# Mutating a minibinder against a DUF6892 domain-containing protein

The target was a DUF6892 domain-containing protein from Gammaproteobacteria.

Target sequence: MDNNLKLLALGSLYDDDSEIKKQIDAIDEQNLDELVFGENPKYEWFDCIPEIEKQLLAINITDKQFEKITLLSGECCKTHHLIMPNWDGEGDEFAIKSFSGVEIMVNLKELEFLDFTSAKDIERLFELGIEEIDEYCGLSDDHKRVFIDMGVKVS

Starting binder sequence: NYVLDQFEKQIASLDAMYAAVLAAGGGSPKAKKQLSKLTKARGNVAKRYDRYDAKDKKRQARQ

Co-folded model of the target and the binder:
Amino acid sequence: MDNNLKLLALGSLYDDDSEIKKQIDAIDEQNLDELVFGENPKYEWFDCIPEIEKQLLAINITDKQFEKITLLSGECCKTHHLIMPNWDGEGDEFAIKSFSGVEIMVNLKELEFLDFTSAKDIERLFELGIEEIDEYCGLSDDHKRVFIDMGVKVS
Amino acid sequence: NYVLDQFEKQIASLDAMYAAVLAAGGGSPKAKKQLSKLTKARGNVAKRYDRYDAKDKKRQARQ
């Protein structure tokens, strides 16, 4: 699974799965944001904290947990803001590079506030039961037409 | 709305960082670069706030 796709999946489960929330909270409780905001910072204010990203990506997501995911959203994603406390939505740090493995989220219906501009395999989404995609995710006009013809709301 | 509240908190944090750079003597090249980055980040967050708010209101109007 693409790393940034996994971070979005964890972010979705943070709100909906107590086991995932507990593991993410345990990482948050290490106070690694002091590597940016502390007395002797290792990183600049607008940098990612790789130590957080590594631990988040080590979290195991079960098939039963993936089935709970109905929405992937890039706004207020807990994993994004843990990794990059001052992330302003610009840049490609969290852009999805591939949708490989997305099919394990069998109940995924909505995608919003994501960055697909670098993804090579958007066609993997065509076989899912997607109901809505945000118009600003970076879909080509051709891909928008395919989704609209399938009955997907692009708004 | 929880998402809009989070955007407001982020803007407030960026504004506080901006004020702190000014209070520390914002005339140095480093300080000017920091102020520029903070201004850009604030603008980007405000834009995302407006986009989310518009979409949220549009969804509510359909109900």

All structures and binding outcomes here were predicted by computation, and none was measured in an experiment.

## Trial 1: Lys37→Gln

Lys37, on the binder's second helix, rested against the target's Phe46. In this model, Lys37→Gln appeared to leave the binder no better or worse at binding the target. Glutamine met the same ring, suggesting that the contact did not need a positive charge. The starting sequence remained the working design.

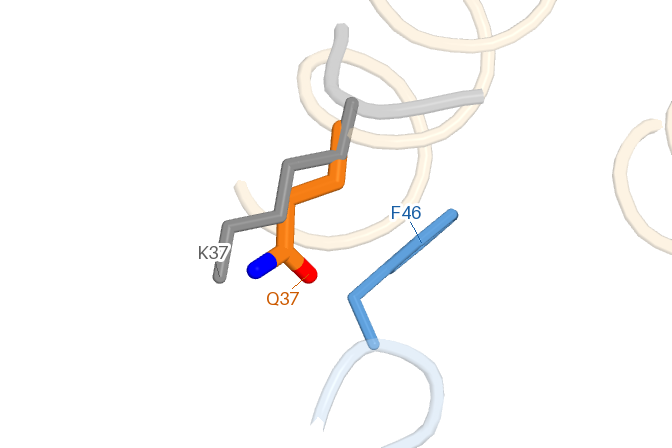
Lys37→Gln beside target Phe46, with the old side chain in gray, the new one in orange and the target in blue. These views use one predicted model apiece and draw its polar contacts as dashes; the text follows the consensus of the predictions, so the two can differ.

## Trial 2: Met17→Gln

Met17, on the binder's first helix, lay against the target's Trp45. With Met17→Gln, the design likely ranked above the working design as a binder, and the mutation was carried forward.

Gln17 kept the Trp45 contact, reached the target's Phe37 and formed a hydrogen bond to its Asn86. Glutamine is about as long as methionine but ends in an amide, so it probably suited a spot where aromatic rings adjoin a polar group. Nearby, the binder's Gln10 moved its hydrogen bond from the backbone of target Trp87 to His81.

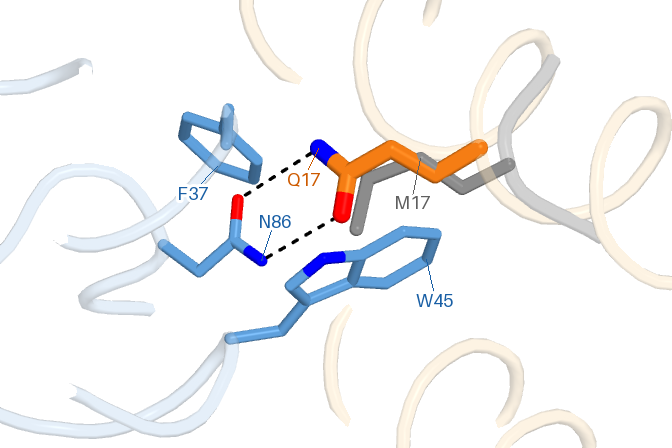
Met17→Gln with target Phe37, Trp45 and Asn86.

## Trial 3: Gln17→Arg

Arginine next replaced the binder's new Gln17, which touched target Phe37, Trp45 and Asn86. Swapped into the working design, Gln17→Arg was predicted to impair binding severely, and it was not kept.

Arginine still met both aromatic residues, but the hydrogen bond to Asn86 disappeared, as did the one between binder Gln10 and target His81. The longer, charged side chain presumably could not place its polar end where the amide had fitted.

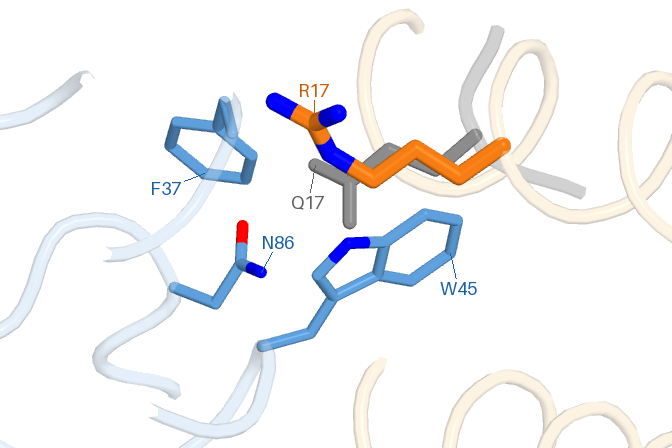
Gln17→Arg with target Phe37, Trp45 and Asn86.

## Trial 4: Lys37→Gln

This mutation returned in a binder that now carried Gln17, with Lys37 still against target Phe46. In the model, it appeared to make binding neither stronger nor weaker. Gln37 preserved the ring contact, probably because both side chains offer a stretch of methylene groups. The working design kept lysine.

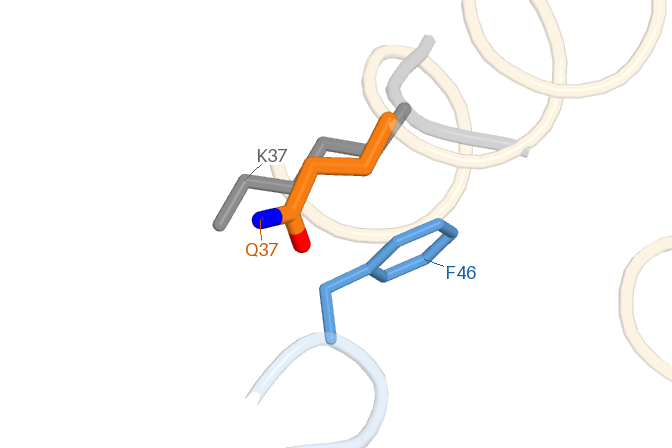
Lys37→Gln next to target Phe46.

## Trial 5: Arg48→Tyr

Arg48, on the binder's second helix, formed a salt bridge with target Glu75, hydrogen-bonded to the backbone of Gly74 and Asp88, and touched Gly89. With Arg48→Tyr, the binder likely ranked alongside the working design, which stayed unchanged.

Tyr48 lay against target Gly89, Glu90 and Phe113 and hydrogen-bonded to Glu90. The binder's Lys47 gained a salt bridge to Glu90, while its Arg51 lost one to Glu75. One set of interactions seemed to have been traded for another of similar worth.

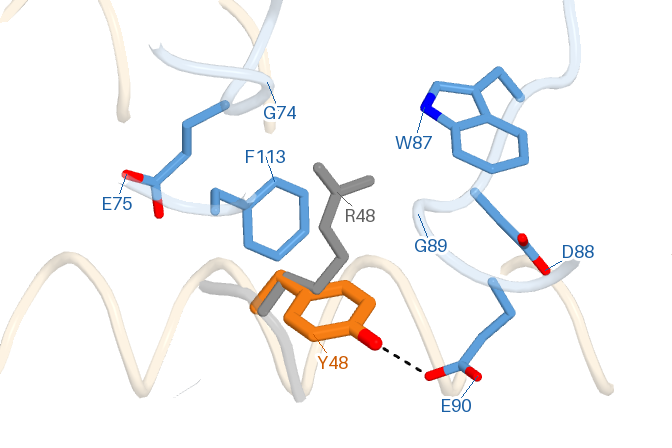
Arg48→Tyr among target Gly74, Glu75, Asp88, Gly89, Glu90 and Phe113.

## Trial 6: Gln10→Met/Gln17→Leu/Lys37→Glu

The binder's Gln10 hydrogen-bonded to target His81, Gln17 did the same with Asn86, and Lys37 leaned on Phe46. Introduced together into the working design, these mutations greatly weakened predicted binding and were discarded.

Met10 touched His81 without a hydrogen bond, Leu17 retained only target Trp45, and Glu37 hardly reached Phe46. Losing the amide at position 17 was a plausible cause, as in trial 3, although a new negative charge facing an acidic surface may also have hurt. The trial could not separate these effects.

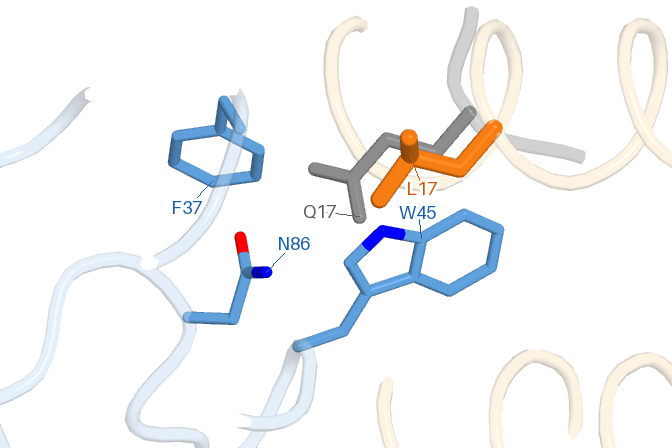
Gln17→Leu with target Phe37, Trp45 and Asn86.

## Trial 7: Leu14→Phe/Lys37→Gln/Arg48→Tyr

Leu14, on the binder's first helix, only grazed target Asn86. Lys37 touched target Phe46, and Arg48 held its salt bridge to target Glu75. In this model, the combination appeared to leave the binder better at binding the target, and all three mutations entered the working design.

Phe14 settled against Asn86, Gln37 stayed on Phe46, and Tyr48 again engaged target Gly89, Glu90 and Phe113, with binder Lys47 pairing with Glu90. Since the mutations at 37 and 48 had each been neutral alone, it is tempting to credit the larger ring at 14 with filling a gap. However, Leu14→Phe was never tried alone, and the gain may have depended on the combination.

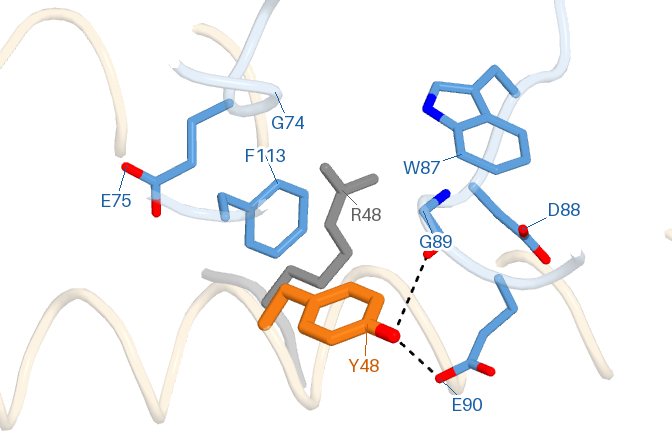
Arg48→Tyr with target Gly74, Glu75, Asp88, Gly89, Glu90 and Phe113.

## Trial 8: Phe7→Leu

Phe7, on the binder's first helix, made only glancing contact with target Glu75. With Phe7→Leu, the binder likely ranked level with the working design. Leucine sat against Glu75, while binder Tyr52 shifted from that residue to target Phe113. Exchanging one nonpolar group for another probably offered little to a carboxylate, and Phe7 stayed.

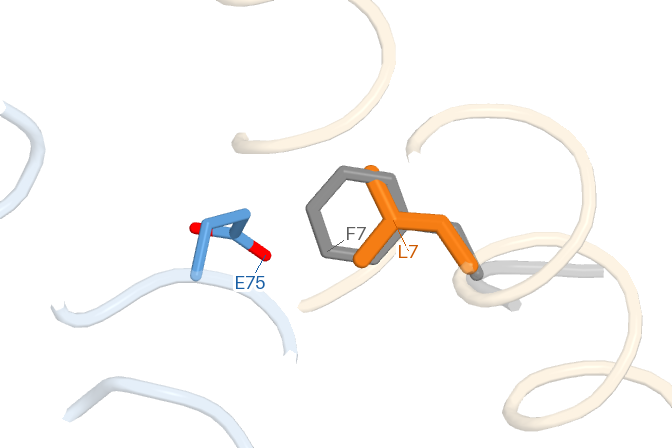
Phe7→Leu beside target Glu75.

## Trial 9: Phe14→Ser/Gln37→Ser/Arg59→Phe

The binder's Phe14 and Gln37 rested on target Asn86 and Phe46, respectively, while Arg59, late in the second helix, brushed target Glu112 and Glu132. Placed in the working design, these mutations sharply impaired modelled binding and were dropped.

The variant could not be placed reliably on the target, so its contacts were unknown. The small serines may have removed useful packing surface, and phenylalanine took away a positive charge near acidic residues, but no single mutation could be blamed.

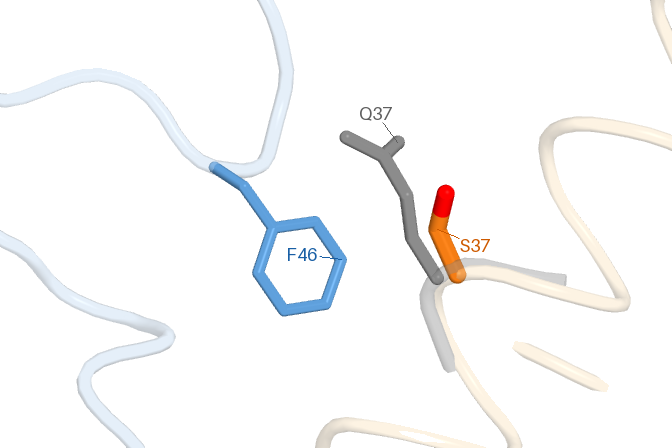
Gln37→Ser near target Phe46, with the variant laid onto the earlier design's pose.

## Trial 10: Val3→Trp/Gln34→Ile/Val45→His

Val3, near the binder's amino terminus, lightly touched target Glu75 and Cys76. On the second helix, Gln34 met target Trp45 and Val45 met target Asp88. In this model, the mutations appeared to leave the binder far worse at binding, and none was retained.

Trp3 spread over target Cys76, Cys77, Lys78 and His81, Ile34 stayed on Trp45, and His45 touched Trp87 and Asp88. Binder Lys40 gained salt bridges, but Gln6, Leu38 and Ala41 lost their respective contacts with target Cys76, Trp45 and Phe46. The bulkier residues may have shifted the helices, creating new contacts at the expense of a better fit.

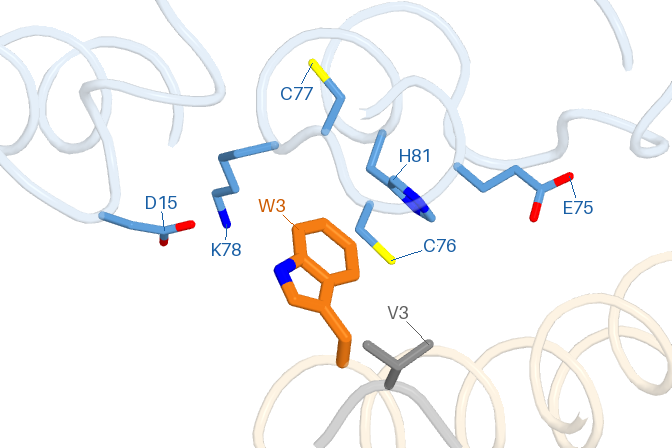
Val3→Trp with target Glu75, Cys76, Cys77, Lys78 and His81.

## Trial 11: Gln10→Met

The binder's Gln10 was now modelled with hydrogen bonds to target His81 and the backbone of Pro85. Swapped into the working design, Gln10→Met did not alter predicted binding and was not adopted. Methionine lay against His81 with neither bond, suggesting that this mutation alone was unlikely to explain trial 6.

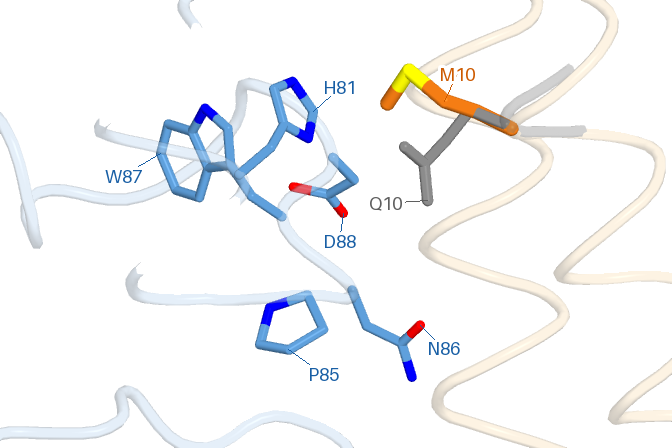
Gln10→Met near target His81, Pro85, Asn86, Trp87 and Asp88.

## Trial 12: Gln10→Ala

Alanine removed the amide through which binder Gln10 reached target His81 and Pro85. With Gln10→Ala, the binder likely ranked on a par with the working design, which kept glutamine. Ala10 had no consistent contact with the target. The glutamine's hydrogen bonds probably brought little net benefit, as often happens when water can satisfy the same groups.

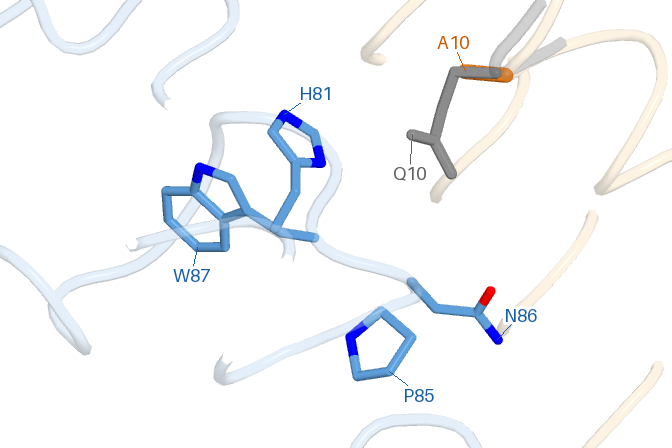
Gln10→Ala near target His81, Pro85, Asn86 and Trp87.

## Trial 13: Gln10→His

Histidine put a polar ring in place of the same binder amide, beside target His81 and Pro85. In this model, Gln10→His appeared to leave binding much as it was. His10 touched His81 and hydrogen-bonded to it, but the position seemed largely indifferent to such a bond. Gln10 remained in the working design.

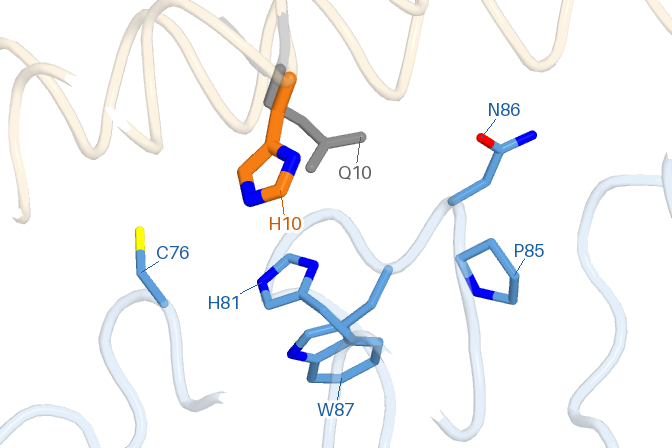
Gln10→His near target Cys76, His81, Pro85, Asn86 and Trp87.

## Trial 14: Gln17→Leu/Asn44→Ser/Tyr48→Arg

The binder's Gln17, Asn44 and Tyr48 hydrogen-bonded to the target's Asn86, Asp88 and Glu90, respectively. With all three replaced, the binder likely ranked below the working design, and the variant was set aside.

Ser44 preserved asparagine's contacts. Arg48 recovered its salt bridge to target Glu75, while binder Lys47 lost its link to Glu90. Leu17 kept target Trp45 but gave up Phe37 and Asn86. That loss echoed trial 6 and made position 17 a likely contributor, though leucine was never tested there alone.

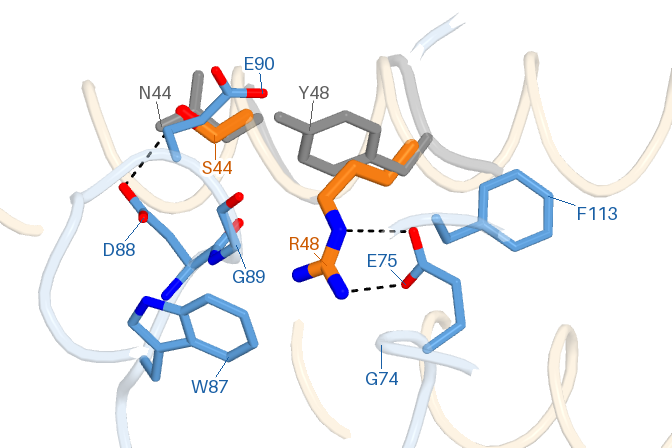
Tyr48→Arg and Asn44→Ser among target Glu75, Asp88, Gly89, Glu90 and Phe113.

## Trial 15: Phe7→Tyr

This mutation added a hydroxyl to the binder's Phe7, whose ring scarcely reached target Glu75. Swapped into the working design, Phe7→Tyr boosted predicted binding and was carried forward.

Tyr7 hydrogen-bonded to Glu75 and lay against both it and target Cys76, while binder Arg51 gained contact with target Phe113. Leucine had also touched Glu75, without benefit, so the likely advantage was a hydroxyl able to donate a hydrogen bond to the carboxylate.

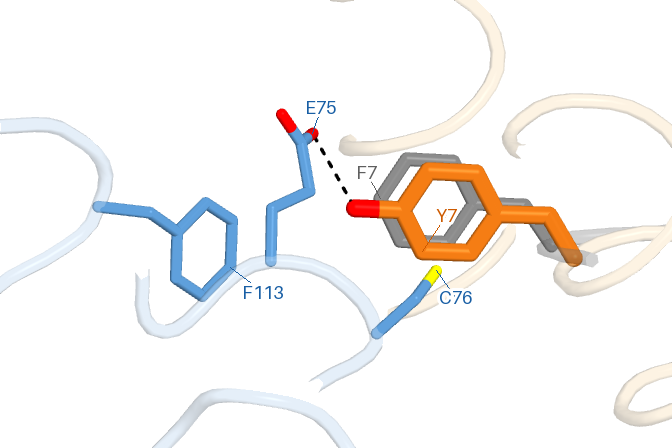
Phe7→Tyr with target Glu75, Cys76 and Phe113.

## Trial 16: Ala41→Ser

Ala41, on the binder's second helix, sat against target Phe46 and Asp88. In this model, Ala41→Ser appeared to leave binding no better or worse, and alanine stayed. Serine kept both contacts and added a hydrogen bond to Asp88, which perhaps only repaid the cost of stripping water from its hydroxyl.

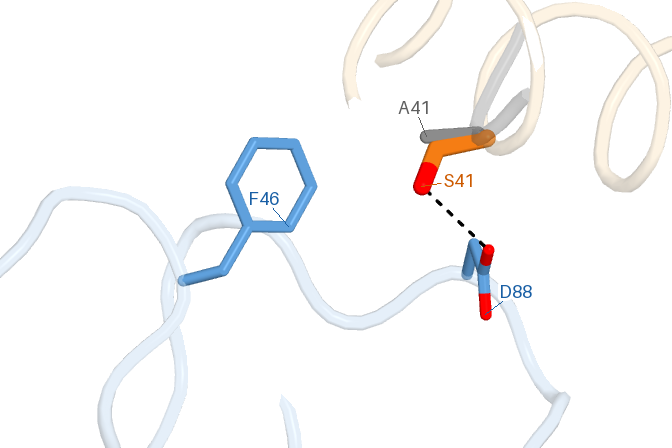
Ala41→Ser with target Phe46 and Asp88.

## Trial 17: Ala41→Tyr

Tyrosine then replaced the same binder alanine beside target Phe46 and Asp88. With Ala41→Tyr, the binder likely ranked beneath the working design, so the mutation was not kept.

Tyr41 held both contacts and reached target Asn86, but binder Leu38 lost touch with target Trp45, and Arg51 with Phe113. Given that serine was tolerated, size was the probable difficulty: the ring may have wedged the helix away from the target.

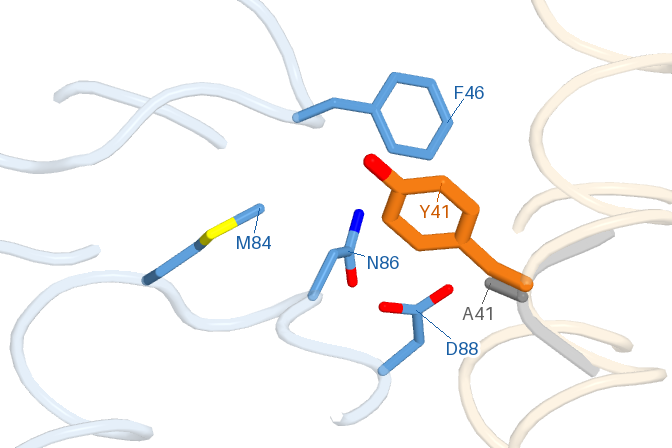
Ala41→Tyr with target Phe46, Met84, Asn86 and Asp88.

## Trial 18: Lys40→Arg

Lys40, on the binder's second helix, made only marginal contact with target Asp88. Introduced into the working design, Lys40→Arg did not change computed binding. Arginine remained just as peripheral and carried the same charge, which probably explained the result. Lysine was retained.

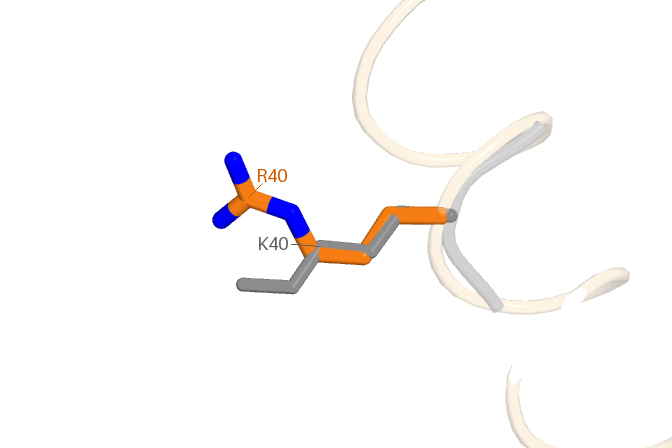
Lys40→Arg, with no target residue close enough to be drawn.

## Trial 19: Gln10→Asp/Leu38→Trp/Tyr48→Ile

In the working design, Gln10 hydrogen-bonded to the backbone of target Trp87, Leu38 nestled against target Trp45 and Phe46, and Tyr48 engaged target Gly89, Glu90 and Phe113. In this model, the mutations appeared to leave the binder much worse at binding, and they were rejected.

No dependable bound arrangement emerged, so contacts could not explain the loss. Aspartate might have been repelled by the acidic target, tryptophan might have crowded the aromatic patch, and isoleucine lacked tyrosine's hydroxyl.

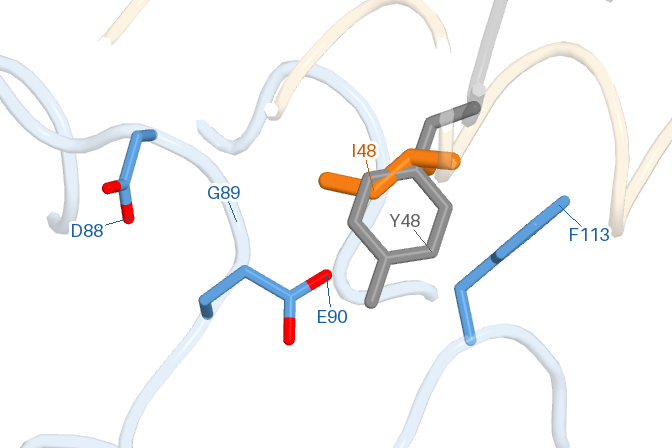
Tyr48→Ile with target Asp88, Gly89, Glu90 and Phe113.

## The resulting design

The best design was the one from trial 15, which differed from the start by Phe7→Tyr/Leu14→Phe/Met17→Gln/Lys37→Gln/Arg48→Tyr. It ranked far above the starting binder in predicted binding, and its interface was modelled with confidence.

Final binder sequence: NYVLDQYEKQIASFDAQYAAVLAAGGGSPKAKKQLSQLTKARGNVAKYYDRYDAKDKKRQARQ

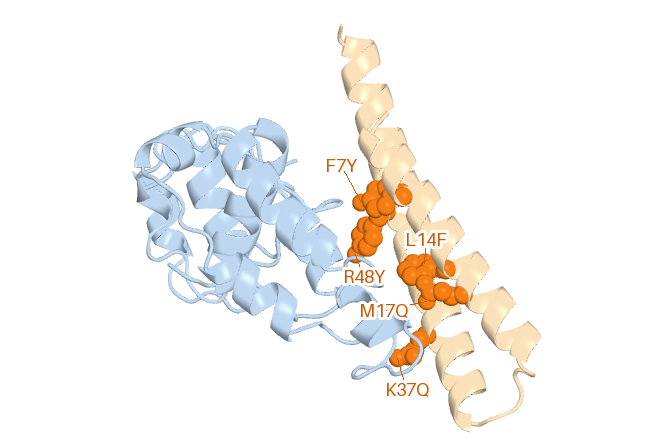
The whole final complex, with the target in pale blue, the binder in pale orange and the side chains that differ from the start as orange spheres.

## What this target wants from a binder

On the binder's first helix, the predictions favored side chains that combined packing with a well-placed hydrogen bond. Gln17 lay against target Phe37 and Trp45 while bonding to Asn86, and Tyr7 lay against target Cys76 while bonding to Glu75. Each was supported by a single mutation. Phe14, against target Asn86, was favored in the company of Gln37 and Tyr48.

On the second helix, the favored design covered target Trp45 and Phe46 with Leu38 and kept a small residue at 41. It met the target's acidic residues with hydrogen-bond donors and positive charges: Asn44 at Asp88, Lys47 and Tyr48 at Glu90, and Lys55 at Glu112 and Asp134. Most of these pairings were not tested individually. Binder position 37 accepted lysine or glutamine, and position 10 on the first helix tolerated methionine, alanine and histidine.

The predictions disfavored arginine at 17 and tyrosine at 41. With less certainty about the cause, they also disfavored combinations that put leucine at 17, shrank 14 and 37 to serine, or added bulk at 3, 38 or 45. Extra contacts were not enough to improve predicted binding when the existing fit against target Trp45 and Phe46 was disturbed.